The target is a lysozyme inhibitor LprI-like N-terminal domain-containing protein from Gammaproteobacteria.

Target sequence: MKKYWLIIFVCLSFPSFAAKKVLDCDNPRNTLEINDCASLTLTSAQEELSKYLAASVEHNKKDPELVKAIEKAQKDWEVYMKAQCNAVYTQWREGTIRNVMALDCKTQLTKERTHDVWMHFLTYMDSTPPVLPEPSTYFKK

Starting minibinder: DPDALRVVGLEVLRPQSAMGRTFRLVRFRFRSGRSVSIWMYDLPGRPRPDASDAELLAAARRLADAYNAGDAEARAIVRLPR

Predicted structure:
């Protein structure tokens, strides 16, 4: 598995600019700021998924057939997620919120995926506490 | 064709939800028949989310008039994709 964890850091590492701006995602002021906030939210969701996937593999490491199945399911899910959210990006091609809509699509699917990974691979059938806490979801239960 | 790029119509669109937020949009229609939808916070005065359709249209009209007059700030906001 290759690690591509620097994408966020690159976006956050270039604060710069002619006017030093602090991004306030509680009060985004325009389309550029809301796009940056959507990107940060997605990256946070992707980091959470990465954490739960790593825990799933470690928790099940004595069953290499299951680990292989977990990894394949994740690859196939990534293909689906990219295709779905590219359709949303296309749908919104004439709107200034095009990037918000596509990034929010990815965030929704990523948070739902994290919950599915947790439910299937990090919980027990009895009262034993889960390996990790139940992750928050995009839609409230 | 510069006349094709004039804004000739405005329409408040149905509210959209994303990121746990409501997005109010106004469609700017060009004489060419193309359009762009613009988020309320990019409109003059940055209308509140509970602004009436009339308030959004008034803000959008000011932006459209500035765009049609060649104002550089309005031209930076009102852009056709590609």
């Amino acid at each position: 598995m290759k690690k591509y964890w620097l994408i966020i850091f690159v976006c956050l590492s270039f604060p710069s600019f002619a006017a030093k701006k602090v991004l306030d995602c509680d009060n985004p002021r325009n389309t550029l700021e809301i796009n940056d906030c959507a990107s940060l939210t997605l990256t946070s969701a992707q980091e959470e998924l990465s954490k739960y996937l790593a825990a799933s593999v470690e928790h099940n490491k004595k069953d290499p057939e299951l680990v292989k199945a977990i990894e394949k399911a994740q690859k196939d899910w990534e293909v689906y997620m990219k295709a779905q959210c590219n359709a949303v990006y296309t749908q919104w091609r004439e709107g200034t919120i095009r990037n918000v809509m596509a990034l929010d699509c990815k965030t929704q699917l990523t948070k739902e995926r994290t919950h599915d990974v947790w439910m299937h691979f990090l919980t027990y059938m009895d009262s034993t506490p889960p390996v990790l806490p139940e992750p928050s979801t995009y839609f409230k239960k | 064709d510069p006349d094709a790029l004039r804004v000739v119509g405005l329409e408040v669109l149905r509210p959209q939800s994303a990121m746990g937020r409501t997005f109010r949009l106004v469609r700017f229609r060009f004489r060419s028949g193309r359009s762009v939808s613009i988020w309320m916070y990019d409109l003059p005065g940055r209308p509140r989310p509970d602004a009436s359709d009339a308030e959004l249209l008034a803000a959008a009209r000011r932006l459209a008039d500035a765009y049609n007059a060649g104002d550089a700030e309005a031209r930076a906001i009102v852009r056709l994709p590609r």

All structures and outcomes here are computed predictions, not measurements.

## Trial 1

Does S35A/Y41L/D42T in the binder leave binding intact?

Prediction: No, it impairs binding. The binder's loop residue D42 hydrogen-bonds to target T31, which threonine only grazes. Binder positions 35 and 41 make little contact before or after, so the missing bond is a plausible cause. The starting design remains the current lead.

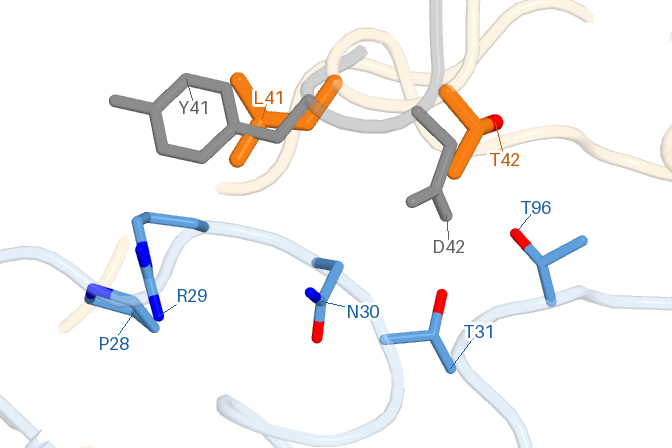
Y41L/D42T near target P28, R29 and T31, with old side chains gray, new ones orange and target residues blue. Only one of the repeated predictions is pictured each time, with dashes for its possible hydrogen bonds; the discussion ignores those that don't recur across predictions.

## Trial 2

Does M19G/D42F/R46P make this a better binder?

Prediction: No, a far worse one, with no reliable docking. The swaps remove the methionine lying against target I34, C37, A38, V100 and D104, along with side chains that hydrogen-bond to target T31 and P28. Their separate costs are unknown.

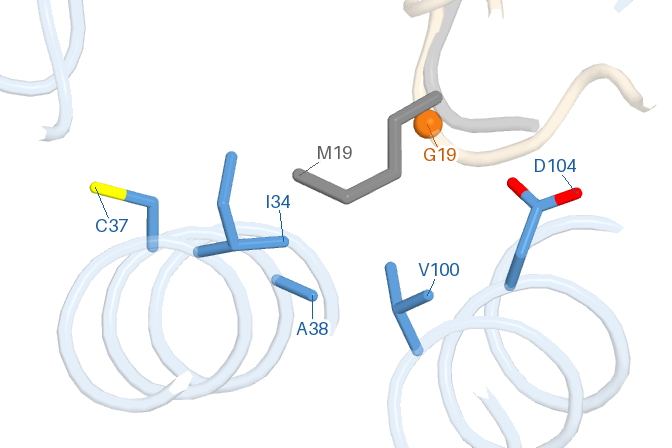
M19G beside target I34, A38, V100 and D104.

## Trial 3

Is the binder improved by S17P/Y41F?

Prediction: It appears not; binding worsens. Phenylalanine gains contact with target I34, while proline loses serine's faint touch on target M101. Proline lacks a backbone NH and may disturb the binder's second strand.

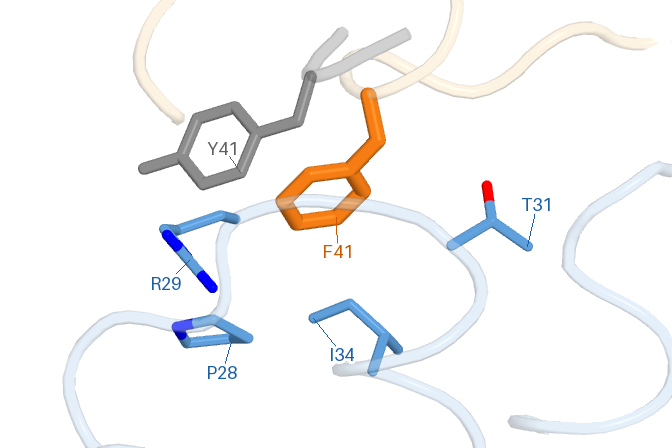
Y41F near target P28, R29 and I34.

## Trial 4

Is M19A/W39T/P44F an improvement on the current lead?

Prediction: No, a step backward. Binder A19 keeps the backbone hydrogen bond to target D104 but loses methionine's hydrophobic contacts. Binder T39 only skims the surface that tryptophan covered, and position 44 makes no lasting contact. Reduced packing probably contributes.

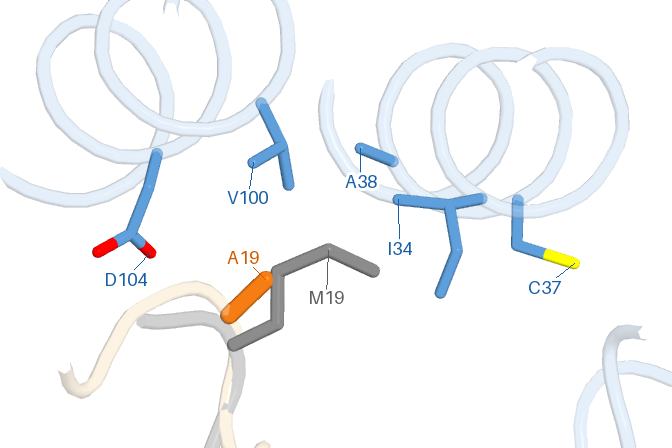
M19A beside target I34, A38, V100 and D104.

## Trial 5

Does W39D/M40G/R46A leave binding intact?

Prediction: Yes, and it improves it. On the binder's fourth strand, D39 keeps the backbone bond to target T96 and adds hydrogen bonds to target T31 and T96, whose hydroxyls may suit a carboxylate. Binder position 40 has no stable contact, and R46's bond to the backbone of target P28 seems dispensable. All three swaps enter the current lead.

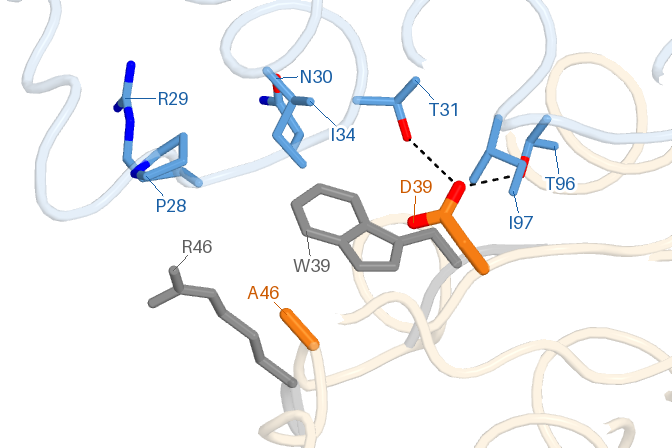
W39D/R46A near target P28, T31, T96 and I97.

## Trial 6

Does R21M/I77A/V78F make this a better binder?

Prediction: Yes, it does. On the binder's third strand, M21 gives up arginine's bond to the backbone of target C25 and rests against target P28 and I34, a plausible hydrophobic match. Binder A77 and F78 sit off the interface, though nearby L80 gains contact with target E94 and G95. All three swaps carry forward.

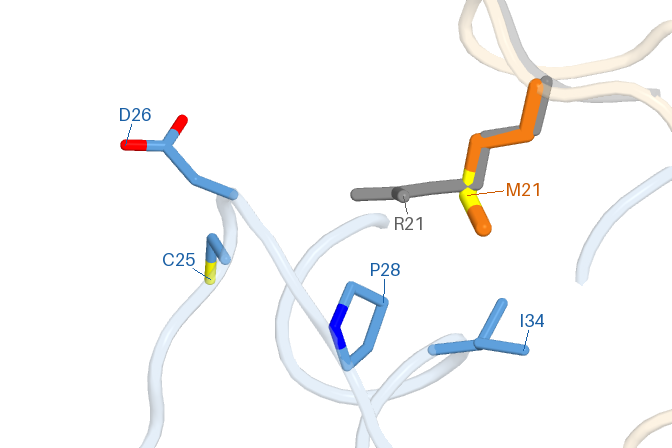
R21M beside target C25, P28 and I34.

## Trial 7

Is the binder improved by A18G/L80Q/R82Y?

Prediction: It appears not; binding worsens sharply. Glycine loses alanine's packing against target V100 and D104, and glutamine lets go of the target's E94–T96 loop. Tyrosine reaches target T31, apparently too little compensation for two lost nonpolar side chains.

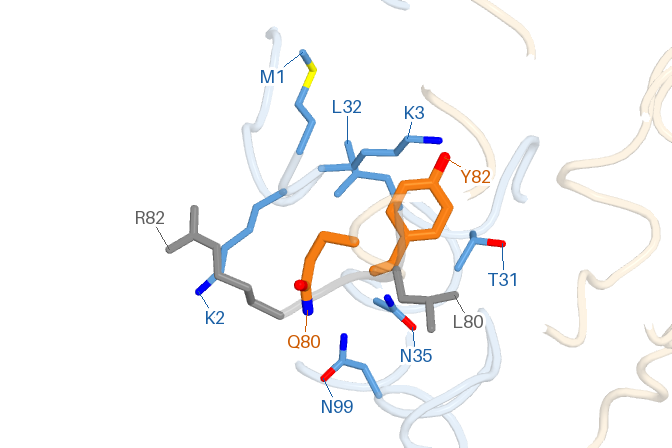
L80Q/R82Y near target T31, N35 and N99, with the old binder overlaid on the new pose.

## Trial 8

Would Q16M/A18F/D39L improve on the current lead?

Prediction: No, a large step backward. Binder M16 keeps contact with target W92 but loses I97, and leucine cannot make aspartate's side-chain bond to target T96. The bulky binder F18 may displace its neighbor M19, which loses target V100 and its backbone bond to target D104.

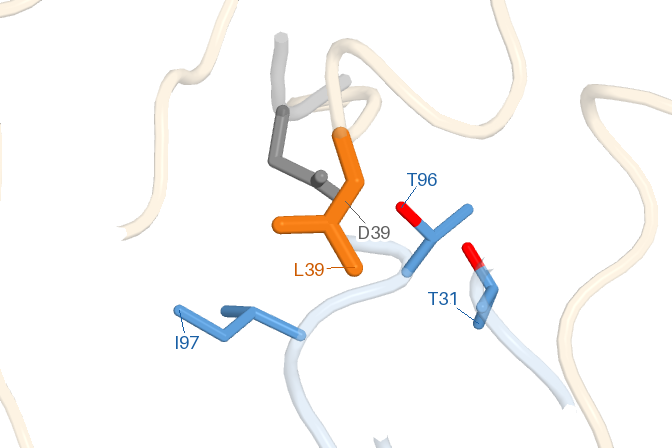
D39L beside target T31, T96 and I97.

## Trial 9

Does F23Y/V36P/Y41F leave binding intact?

Prediction: No, it severely impairs binding. The swapped residues keep their partners, so their own contacts explain little, although binder M19 loses target V100 and binder M21 loses target I34. A proline within the fourth strand, or a hydroxyl in a hydrophobic patch, could be responsible.

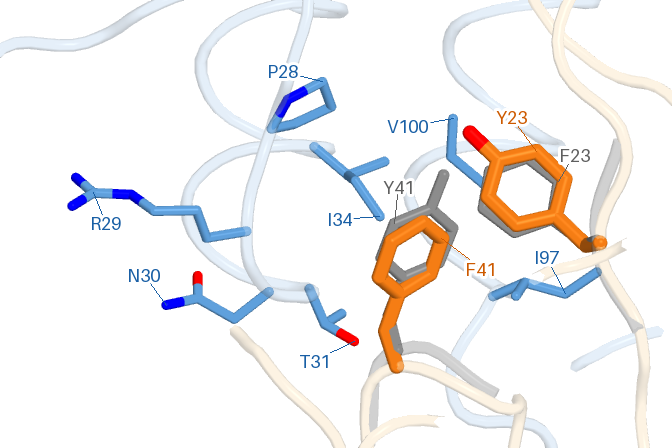
F23Y/Y41F near target N30, I34, I97 and V100.

## Trial 10

Does R34K/P81I make this a better binder?

Prediction: No, it is about the same. Lysine drops the salt bridge to target E94, while binder I81 takes over L80's contacts with target E94–T96. The packing seems to be relocated without net gain, and neither swap is kept.

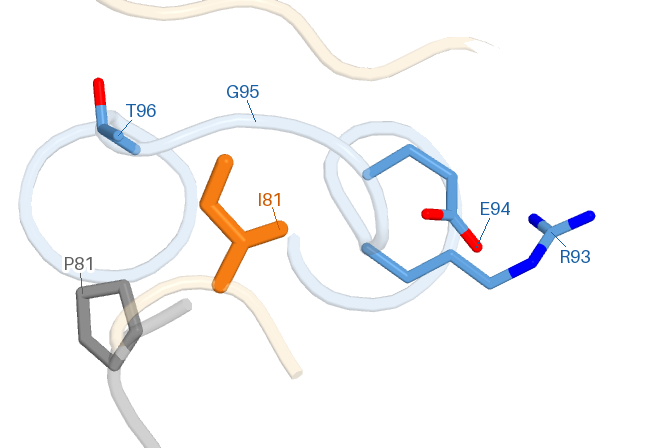
P81I near target E94, G95 and T96, with the old binder overlaid on the new pose.

## Trial 11

Is the binder improved by A18V/F23Y/R82Q?

Prediction: It appears not; binding becomes far worse, and the placement is too uncertain to read contacts. Branched valine may crowd target V100 and D104, while tyrosine again brings a polar group toward target I34 and I97.

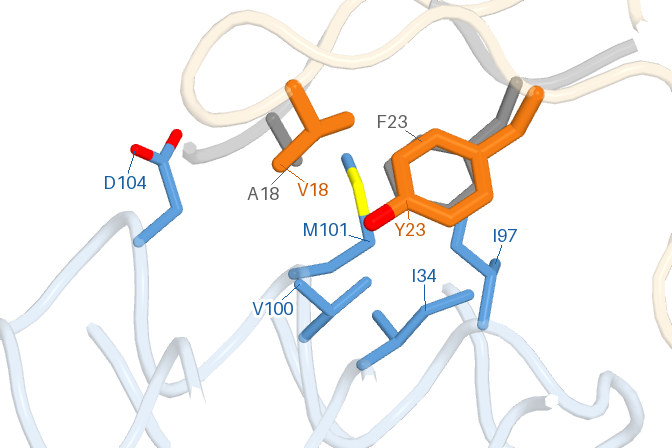
A18V/F23Y with target I34, I97, V100 and D104.

## Trial 12

Is A18L/L25D/P81I an improvement on the current lead?

Prediction: No, a major step backward, without a dependable bound structure. In the current lead, L25 lies against target W92 and I97, where burying a charge should be costly. Enlarging binder A18 may add to the damage.

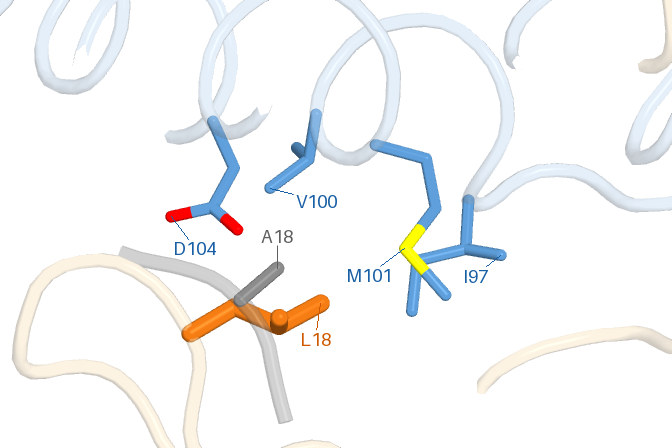
A18L with target V100, M101 and D104.

## Trial 13

Does A18I/M19Y leave binding intact?

Prediction: No, it greatly impairs binding, and no convincing complex forms. Both original side chains fit against the target helix bearing V100 and D104. A branched residue and a rigid ring may not fit where alanine and flexible methionine do.

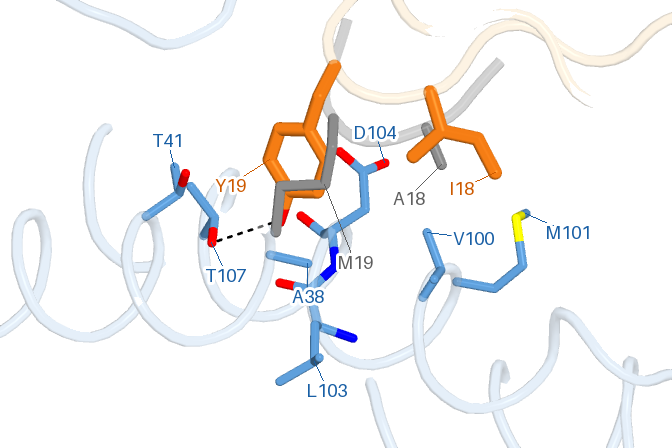
A18I/M19Y with target A38, V100, L103 and D104.

## Trial 14

Does L25F/D39S/L80Y make this a better binder?

Prediction: No, a much worse one, with its position unresolved. Aromatic rings replace the leucines facing target W92, I97 and E94–T96 and may be too bulky. Serine also removes the carboxylate that bonds to target T96.

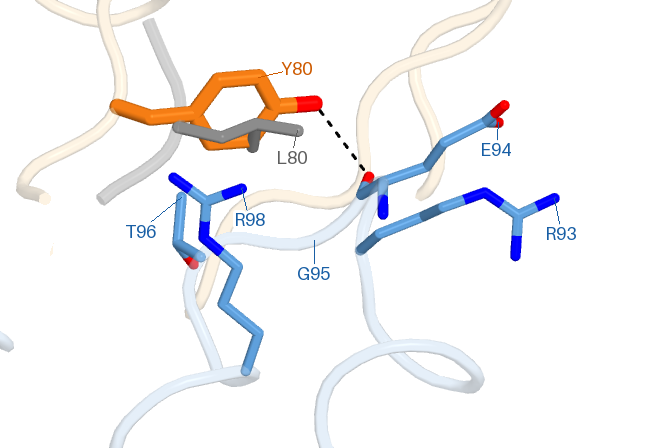
L80Y with target E94, G95, T96 and R98.

## Trial 15

Is the binder improved by D39T/Y41R/D42E?

Prediction: It appears not; binding worsens. Binder R41 gains a hydrogen bond to the backbone of target P28, but binder T39 loses both bonds to target T96. The longer binder E42 bonds to target T96 instead of T31. This rearranged network may fit less well.

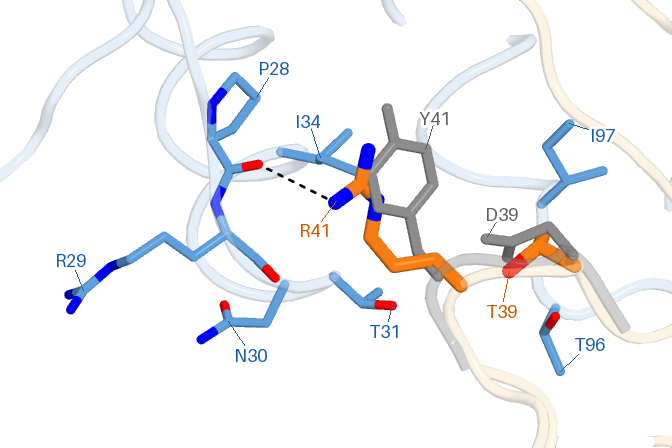
D39T/Y41R near target P28, I34, T96 and I97.

## Trial 16

Would A18E/L25M/Y41L improve on the current lead?

Prediction: No, a large step backward. Binder E18 puts a negative charge beside target D104, and binder M19 loses its backbone bond there, suggesting repulsion. Binder M25 retains leucine's partners, while L41 loses contact with target I34.

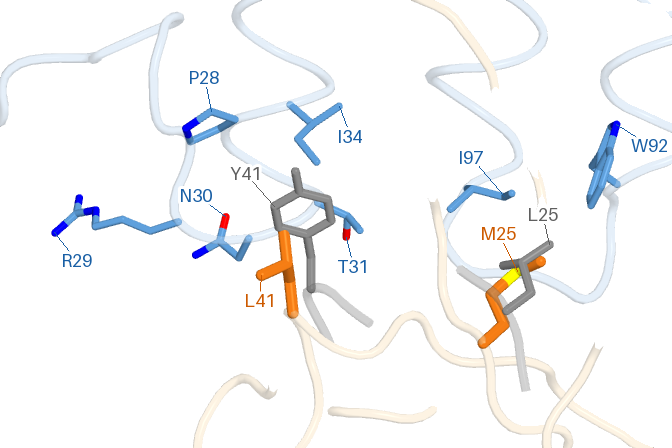
L25M/Y41L near target N30, I34, W92 and I97.

## Trial 17

Does A18F/I38T/L80N leave binding intact?

Prediction: No, it badly impairs binding, leaving no trustworthy arrangement. Binder I38 and L80 both rest on target T96 in the current lead. Making them polar may weaken that packing, while phenylalanine may crowd the target helix around D104.

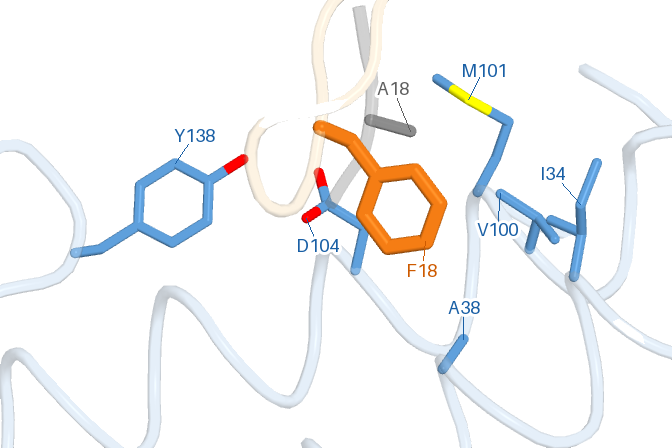
A18F with target V100, M101 and D104.

## Trial 18

Does Y41R/L80I make this a better binder?

Prediction: Yes, it does. Binder I80 keeps leucine's contacts with target E94–T96 and adds R98. Binder R41 stays on target I34 and trades target N30 for R29. The gain comes even though binder D39 loses its side-chain bond to target T96. Neither swap is tested alone, and both are kept.

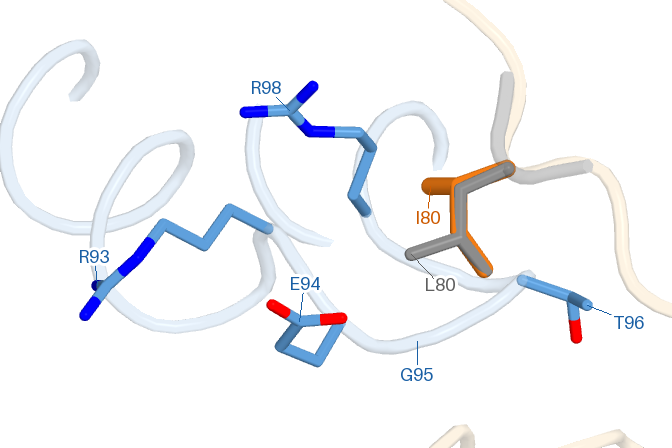
L80I beside target E94, G95, T96 and R98.

## What the target wants

The best design overall carries R21M/W39D/M40G/Y41R/R46A/I77A/V78F/L80I. It is predicted to bind far better than the start, with a confidently modelled interface.

Final sequence: DPDALRVVGLEVLRPQSAMGMTFRLVRFRFRSGRSVSIDGRDLPGAPRPDASDAELLAAARRLADAYNAGDAEARAAFRIPR

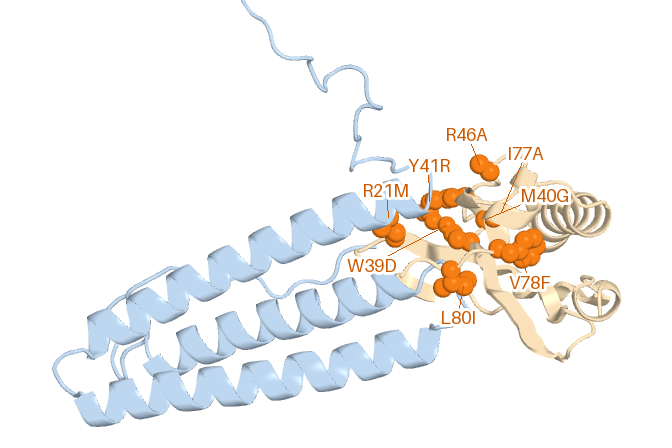
The final complex, with the target pale blue, the binder pale orange and side chains that differ from the start as orange spheres.

The predictions favor a binder strand whose backbone, at S37 and D39, pairs with the target's E94–T96 loop, alongside hydrophobic packing. Binder M19 lies against target A38, V100 and L103, while binder M21, F23 and L25 cover target P28, I34, W92 and I97. Binder position 80 appears to prefer leucine or isoleucine. Aspartate is favored at binder positions 39 and 42, near target T96 and T31.

They also favor alanine at binder position 18, against target D104: every variant with a smaller, larger or acidic residue there fares far worse. Other changes to avoid are replacing M19 or L25, adding a hydroxyl to F23, and placing proline in the binder's strands. Because the swaps always come in groups, each of these preferences remains an inference.